Biochemist: The site on our target, a DUF3310 domain-containing protein from Kyanoviridae, is mostly helical and mixes greasy side chains with lysines, histidines and threonines. How does a nanobody cover the grease without stranding polar groups away from water?

Target: MRKYSEDEILKEISDYVDNTYGAHYSVGTVQTLDLIESVGDAQAFCRSNILKYASRYDKKGTARKDIVKIIHYGMLLLHFYDKHDGNY

Starting nanobody: QVQLQESGGGLVQPGGSLRLSCAASGFTLSDHYTYWVRQAPGEGREWVSVILAGSAIAYYADSVKGRFTIARDNVKNTLYLLMDSLKSDDTAVYYCAAFDDLFSPGGSDIHWGQGTQVTVSS

Predicted structure:
Amino acid sequence: MRKYSEDEILKEISDYVDNTYGAHYSVGTVQTLDLIESVGDAQAFCRSNILKYASRYDKKGTARKDIVKIIHYGMLLLHFYDKHDGNY
Amino acid sequence: QVQLQESGGGLVQPGGSLRLSCAASGFTLSDHYTYWVRQAPGEGREWVSVILAGSAIAYYADSVKGRFTIARDNVKNTLYLLMDSLKSDDTAVYYCAAFDDLFSPGGSDIHWGQGTQVTVSS
């Protein structure tokens, strides 16, 4: 185990991400994110959500959930950066 | 207590119009992604339209684009779907849904209404 539990946290984040695709898929959240990306707003969208959760996590009583969301949007931000800016 | 309550469904002739309402209580709609989703008999759920959280930006499914308009009244805390040029294919139960993040495990954070029936008679 790593000194700061990075290996355990990575496993938890992987499981979290896997669990986000179920019920939200049928509502249209993937289609919504695809539409945000199609207008060039995906990186801004991810950044805005990172800022949202970073500014509130210690104020809402949902700290752990909010920190996990920061990590998830960071992963998505990296994905969109690599797709649109970092690989070109 | 968090609730979404749809109204405004009914029977209408092809080419007609309807306005659906979804009144929210216990939370602020404008902080949420707010959706209309429909389910026709024997079919799966089909998303219809969304307004993004914190904005007025809206998107529509191709099947309704140009005919339906989604709107949110932040003062009344109510979501609307204005449906024009209705076709028999629009017959369905229409649900509103709201959640504050596009991604949540297991879907337990999705607030659903009970649905309102729209029937477009042939």
């Amino acid at each position: 185990m790593r000194k700061y539990s990075e290996d355990e946290i990575l496993k938890e984040i992987s499981d979290y991400v896997d669990n986000t695709y179920g019920a939200h898929y049928s509502v249209g959240t993937v289609q919504t994110l695809d539409l945000i990306e199609s207008v060039g707003d995906a990186q801004a969208f991810c950044r805005s959500n990172i800022l949202k959760y970073a500014s509130r996590y210690d104020k809402k009583g949902t700290a752990r959930k909010d920190i996990v969301k920061i990590i998830h949007y960071g992963m998505l931000l990296l994905h969109f950066y690599d797709k649109h800016d970092g690989n070109y | 207590q968090v609730q979404l309550q749809e109204s405004g469904g009914g029977l209408v002739q092809p080419g007609g119009s309807l306005r659906l309402s979804c009144a929210a209580s216990g939370f602020t709609l404008s902080d949420h992604y707010t959706y209309w989703v429909r389910q026709a008999p024997g079919e799966g759920r089909e998303w219809v339209s969304v307004i993004l959280a914190g904005s007025a930006i809206a998107y529509y499914a191709d099947s309704v684009k140009g005919r339906f308009t989604i709107a949110r009244d932040n003062v009344k805390n109510t979501l609307y779907l204005l449906m024009d040029s209705l076709k028999s294919d629009d017959t369905a139960v229409y649900y509103c849904a709201a959640f504050d993040d596009l991604f949540s495990p297991g879907g337990s954070d999705i607030h659903w209404g009970q649905g309102t029936q729209v029937t477009v008679s042939s």

Structural biologist: Every structure and binding verdict here is a prediction from a modelled interface, not a measurement. Numbering runs sequentially along each chain, with no antibody scheme. Initially, the binder's CDR3 loop sets D101 beside target K69, L102 against target F45, and F103 among target H72, Y73 and L76. CDR1, CDR2 and the framework also touch the target.

Biochemist: Would F to L at position 99, with S to P at position 104, likely compromise the binder's hold?

Structural biologist: Unlikely; the predicted hold tightens, and this becomes the working design. Both CDR3 positions give up contact with target H24. L99 only grazes target V27 and T29, and P104 skims target T20 and A23. Binder L102 switches its backbone hydrogen bond from target H24 to T29. The loop may settle more comfortably, but neither mutation can be credited alone.

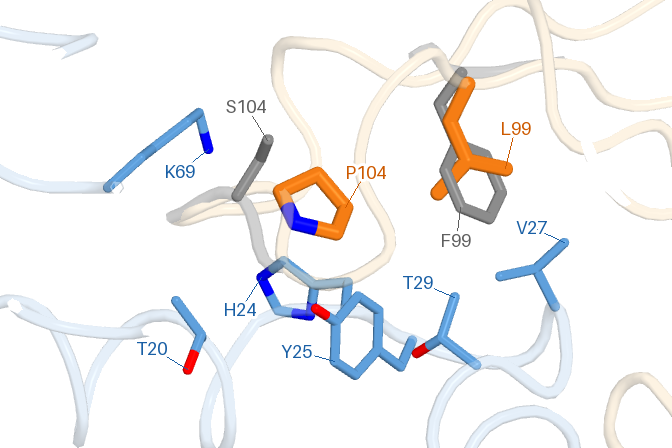
F to L at position 99 and S to P at position 104 near target T20, H24 and V27, with old side chains gray, new ones orange and target residues blue. The close-ups each come from a single predicted structure, whose polar contacts are dashed; some don't hold up in repeat predictions, and the text doesn't count them.

Biochemist: What's the verdict on F to N at position 103 with P to L at position 105?

Structural biologist: Unfavourable, with far weaker predicted binding. Binder F103 nestles among target T20, L33, H72, Y73 and L76, while P105 meets target Y16. The variant cannot be placed reliably, though small, polar asparagine seems ill suited to that largely hydrophobic pocket.

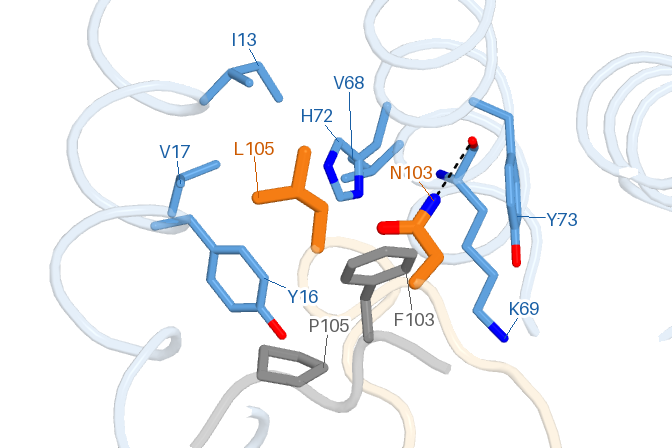
F to N at position 103 and P to L at position 105, near target Y16, H72 and Y73.

Biochemist: How would you categorise Y to H at position 33?

Structural biologist: Strongly affinity-reducing, by prediction. This CDR1 tyrosine leans on target F45, whereas histidine finds no lasting partner. The backbone hydrogen bond from binder G106 to target N19 also goes. A smaller, more polar ring probably covers the phenylalanine poorly.

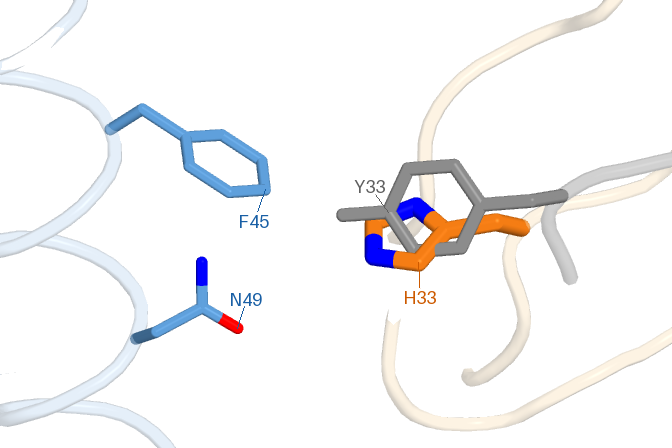
Y to H at position 33, beside target F45 and N49.

Biochemist: Where does G to R at position 106, with D to N at position 109, land relative to the working design?

Structural biologist: On par in the prediction, so neither is kept. In CDR3, arginine preserves glycine's backbone hydrogen bond to target N19, which needs no side chain. Neutralising position 109 removes a salt bridge to target K65, perhaps offset by binder P104 and I110 settling against target H24.

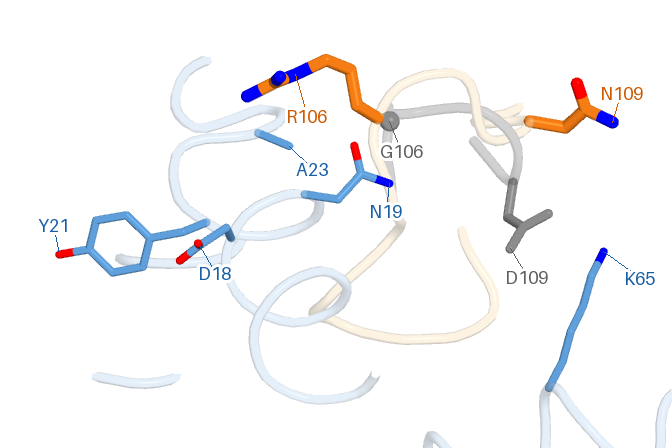
G to R at position 106 and D to N at position 109, near target N19 and K65.

Biochemist: Which way does affinity move with P to E at position 105?

Structural biologist: Upward in the model, and the mutation is kept. Glutamate retains proline's contact with target Y16 and adds a salt bridge to target K65. That pairing of opposite charges plausibly outweighs losing the backbone bond between binder G106 and target N19.

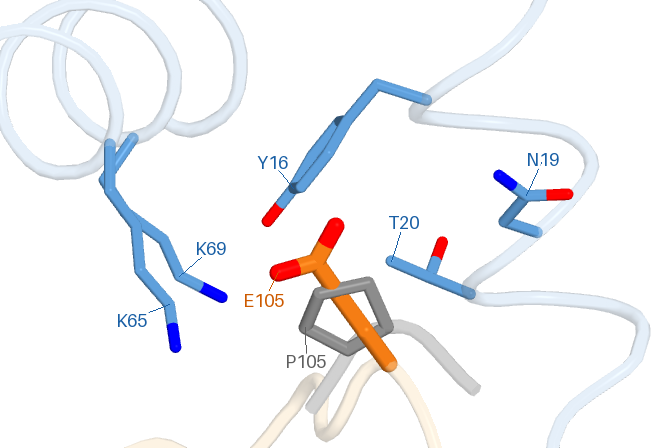
P to E at position 105, beside target Y16 and K65.

Biochemist: Would V to A at position 50 likely compromise the hold?

Structural biologist: Yes, the predicted loss is large. Either side chain at this CDR2 position merely brushes target T32, and CDR3 even gains contacts, so the interface doesn't explain it. Valine may support the binder's own structure.

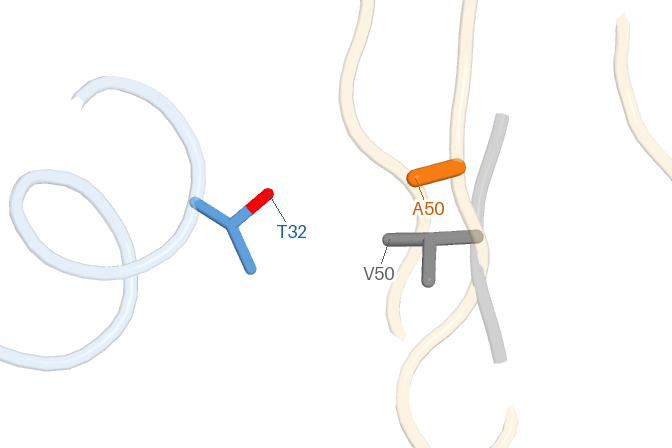
V to A at position 50, near target T32.

Biochemist: What's the verdict on L to H at position 102 with F to P at position 103?

Structural biologist: Unfavourable; binding is expected to be much weaker. Binder L102 rests against target T29, T32 and F45, while F103 fills its pocket and makes a backbone hydrogen bond to target K69. No dependable pose emerges, but replacing both hydrophobic side chains presumably undermines the loop's anchorage.

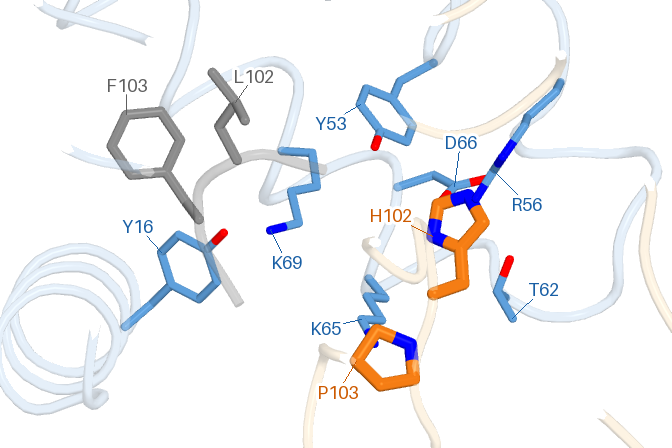
L to H at position 102 and F to P at position 103, overlaid on the earlier design's pose near target Y16, Y53 and K69.

Biochemist: How would you categorise D to L at position 100 with I to N at position 110?

Structural biologist: Sharply affinity-reducing, as modelled. Within CDR3, D100 has a backbone hydrogen bond with target K52, and I110 lightly touches target V27. The variant's placement is uncertain, so I can't say which contacts survive or which mutation is responsible.

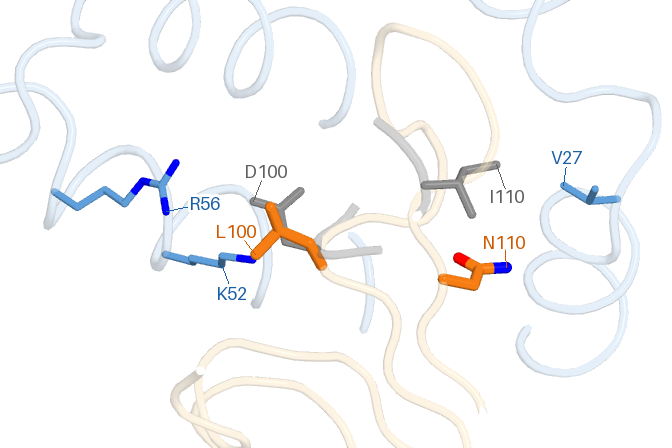
D to L at position 100 and I to N at position 110, near target V27, K52 and R56.

Biochemist: Where does Y to L at position 33, with E to D at position 105, land?

Structural biologist: Below the working design in predicted binding. Leucine loses tyrosine's contact with target F45. The shorter aspartate keeps the salt bridge to target K65 but leaves target Y16. Either loss could matter, as could reduced contact around target V27 and G28.

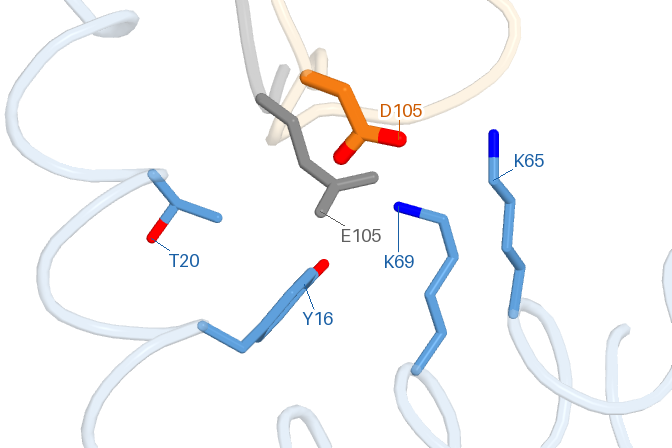
E to D at position 105, beside target Y16 and K65.

Biochemist: Which way does affinity move with D to Y at position 101?

Structural biologist: Steeply downward, by prediction. Aspartate hydrogen-bonds to target Y53 and Y73 and forms a salt bridge with target K69. Tyrosine still lies against them, but its hydrogen bonds go to target Y16 and H72, and the charge pairing disappears. A compact carboxylate apparently suits this polar cluster better.

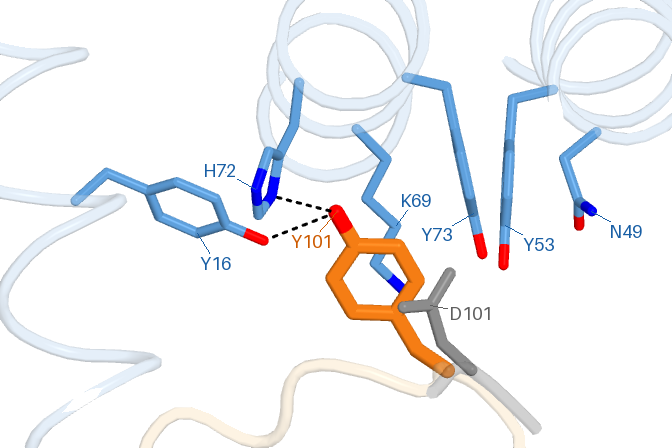
D to Y at position 101, among target Y53, K69 and Y73.

Biochemist: Would E to Y at position 105 likely compromise the hold?

Structural biologist: Yes, the modelled hold loosens. Tyrosine lies against target Y16 and K65 but cannot reproduce glutamate's salt bridge. This trial suggests that charge is worth more here than aromatic bulk.

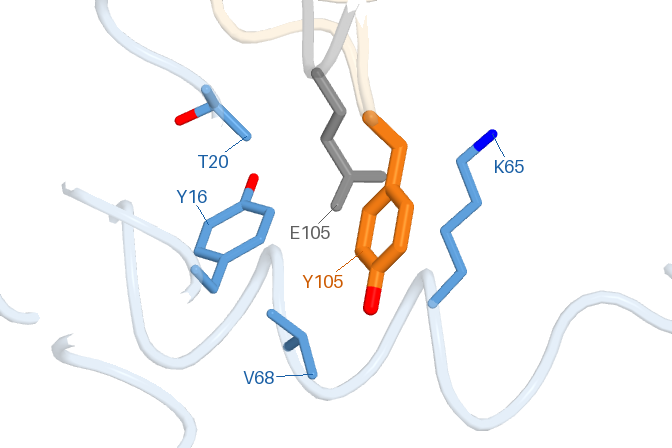
E to Y at position 105, beside target Y16 and K65.

Biochemist: What's the verdict on Y to A at position 35 with L to Y at position 102?

Structural biologist: Unfavourable, with far weaker computed binding. In CDR1, alanine forfeits tyrosine's contact with target V27 and G28 and its hydrogen bond to target T32. Binder Y102 stays against target F45 and adds hydrogen bonds to target T29, T32 and L33. Those don't rescue the pair, though the individual effects remain unknown.

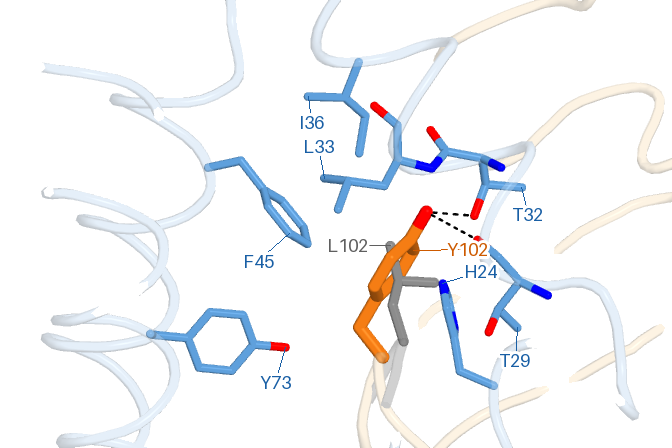
L to Y at position 102, among target T29, T32, L33 and F45.

Biochemist: How would you categorise Y to L at position 33 with G to E at position 106?

Structural biologist: Affinity-reducing in the prediction. Binder L33 abandons target F45 and only skims target T32. Position 106 goes from grazing target A23 to resting on target G22. Losing the aromatic contact again accompanies a decline, although this trial doesn't isolate it.

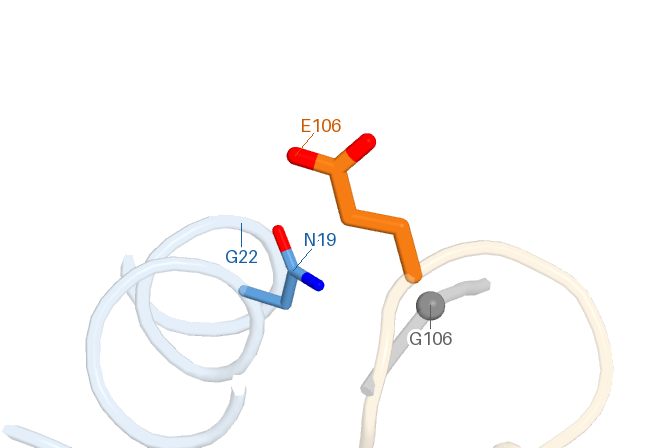
G to E at position 106, near target N19 and G22.

Biochemist: Where does A to P at position 53, with F to L at position 103, land?

Structural biologist: Below the working design, as computed. Position 53, in CDR2, has no persistent target contact either way. Binder L103 keeps target H72, Y73 and L76 and gains H24, but loses T20, L33 and the backbone bond to K69. Leucine may fill the pocket less completely, or proline may disturb CDR2.

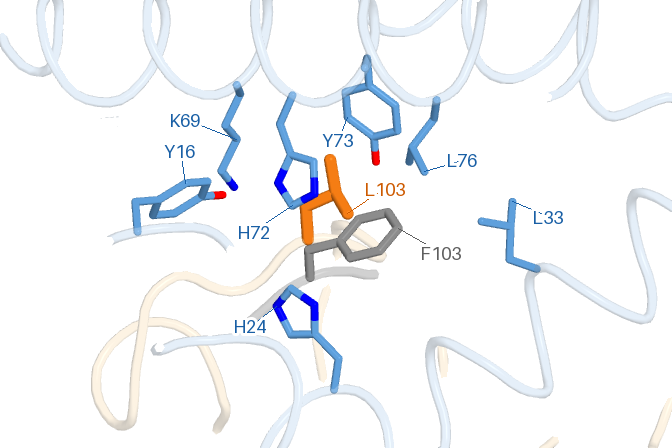
F to L at position 103, among target H24, H72, Y73 and L76.

Biochemist: Which way does affinity move with G to Y at position 106 and G to P at position 107?

Structural biologist: Upward, by prediction, and both join the working design. Position 106 trades a glancing touch on target A23 for one on N19, and position 107, previously without a partner, brushes target H24. Meanwhile, binder E105 gains packing and a hydrogen bond with target N19. Replacing flexible glycines may help indirectly by organising CDR3.

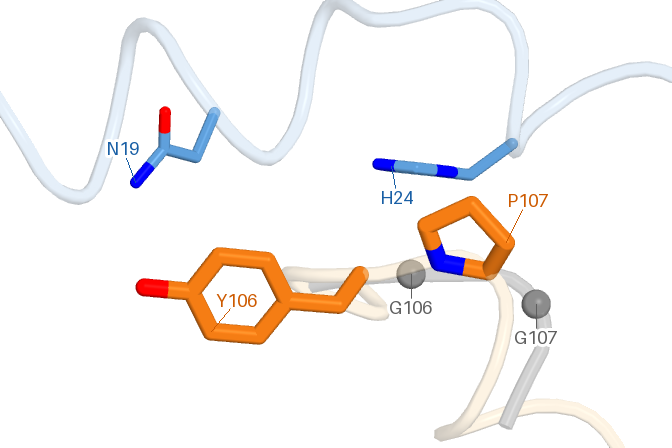
G to Y at position 106 and G to P at position 107, near target N19 and H24.

Biochemist: Would P to S at position 104, with E to D at position 105, likely compromise the hold?

Structural biologist: Yes, severely, according to the model. Proline's light contacts give way to serine's packing and backbone hydrogen bond with target H24. Aspartate keeps target Y16 but loses target N19. Shorter reach, a looser loop or both could be responsible.

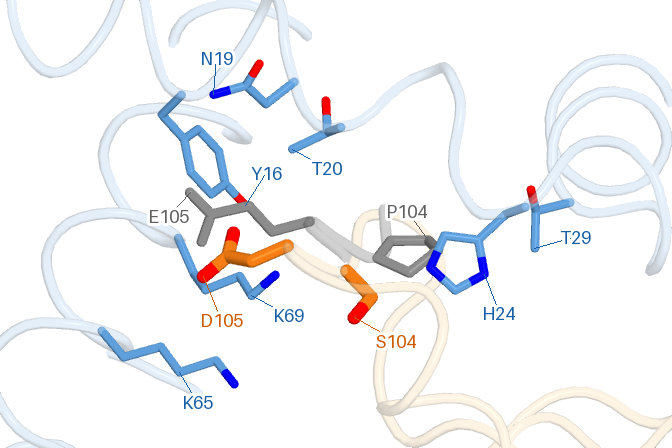
P to S at position 104 and E to D at position 105, near target Y16, N19 and H24.

Biochemist: What's the verdict on I to H at position 110?

Structural biologist: Unfavourable, with much weaker predicted binding. Histidine contacts target V27 more fully than isoleucine does, yet binder Y35 loses target T29, binder F103 loses target L33, and binder E105 loses its hydrogen bond to target N19. The local gain seems to unsettle the wider interface.

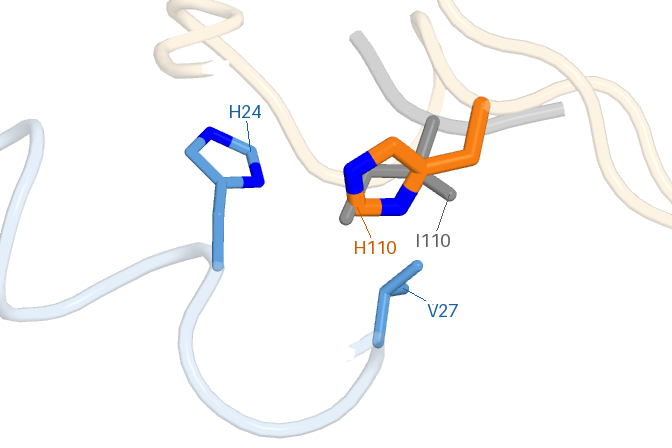
I to H at position 110, beside target H24 and V27.

Biochemist: How would you categorise Y to M at position 59 with A to R at position 97?

Structural biologist: Strongly affinity-reducing in the model. In CDR2, methionine keeps target L35 but exchanges target I36 for Q31. At the base of CDR3, arginine hydrogen-bonds to the backbone of target V27, which alanine only grazes, while binder Y35 loses target V27 and T29. Crowding is plausible, but either mutation could contribute.

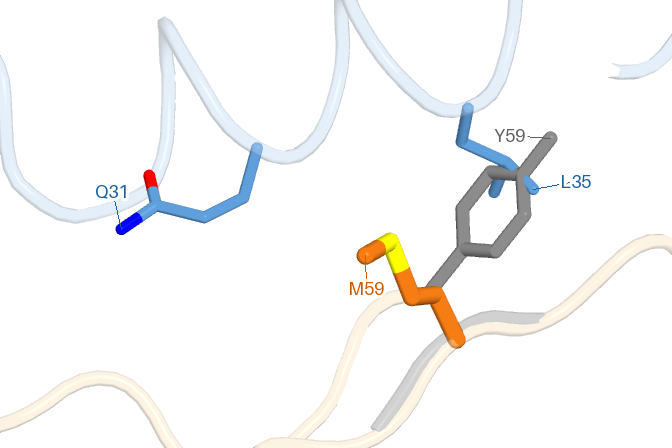
Y to M at position 59 near target Q31 and L35, with the old binder overlaid on the new pose.

Biochemist: Which design comes out best overall?

Structural biologist: The one carrying L99, P104, E105, Y106 and P107, all in CDR3. It is predicted to bind far better than the start, with a confidently modelled interface.

Final nanobody: QVQLQESGGGLVQPGGSLRLSCAASGFTLSDHYTYWVRQAPGEGREWVSVILAGSAIAYYADSVKGRFTIARDNVKNTLYLLMDSLKSDDTAVYYCAALDDLFPEYPSDIHWGQGTQVTVSS

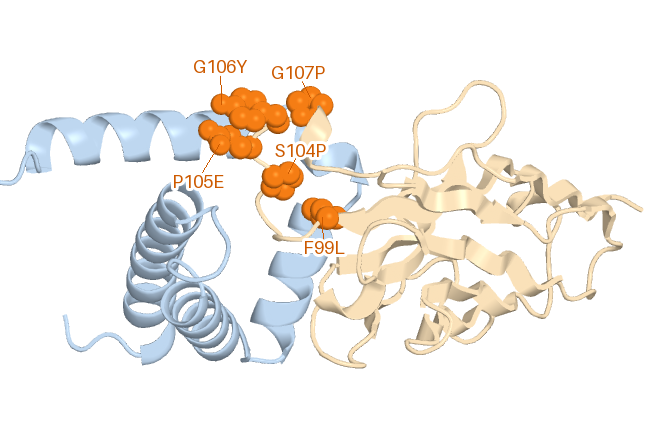
The final complex, with the target pale blue, the binder pale orange and side chains that differ from the start as orange spheres.

Biochemist: So what does this target want from a binder?

Structural biologist: The predictions favour hydrophobic anchors bordered by well-placed carboxylates. Binder F103 fills the pocket around target L33, H72, Y73 and L76, while binder L102 and Y33 cover target F45. Binder Y35 offers a ring to target V27 and a hydrogen bond to target T32, with binder W47, L52 and Y59 covering target L35 and I36. Evidence for positions 35, 59, 102 and 103 comes only from paired mutations.

At position 101, they favour aspartate, facing target Y53, K69 and Y73. At 105, they favour glutamate, which lies against target Y16 and reaches target K65 or, in the final design, N19. The loop around it appears to benefit from more proline and less glycine.

They argue against replacing those acids with tyrosine, shrinking the aromatic anchors, trimming binder V50 to alanine or putting histidine at 110, even where the substitution brings new contacts.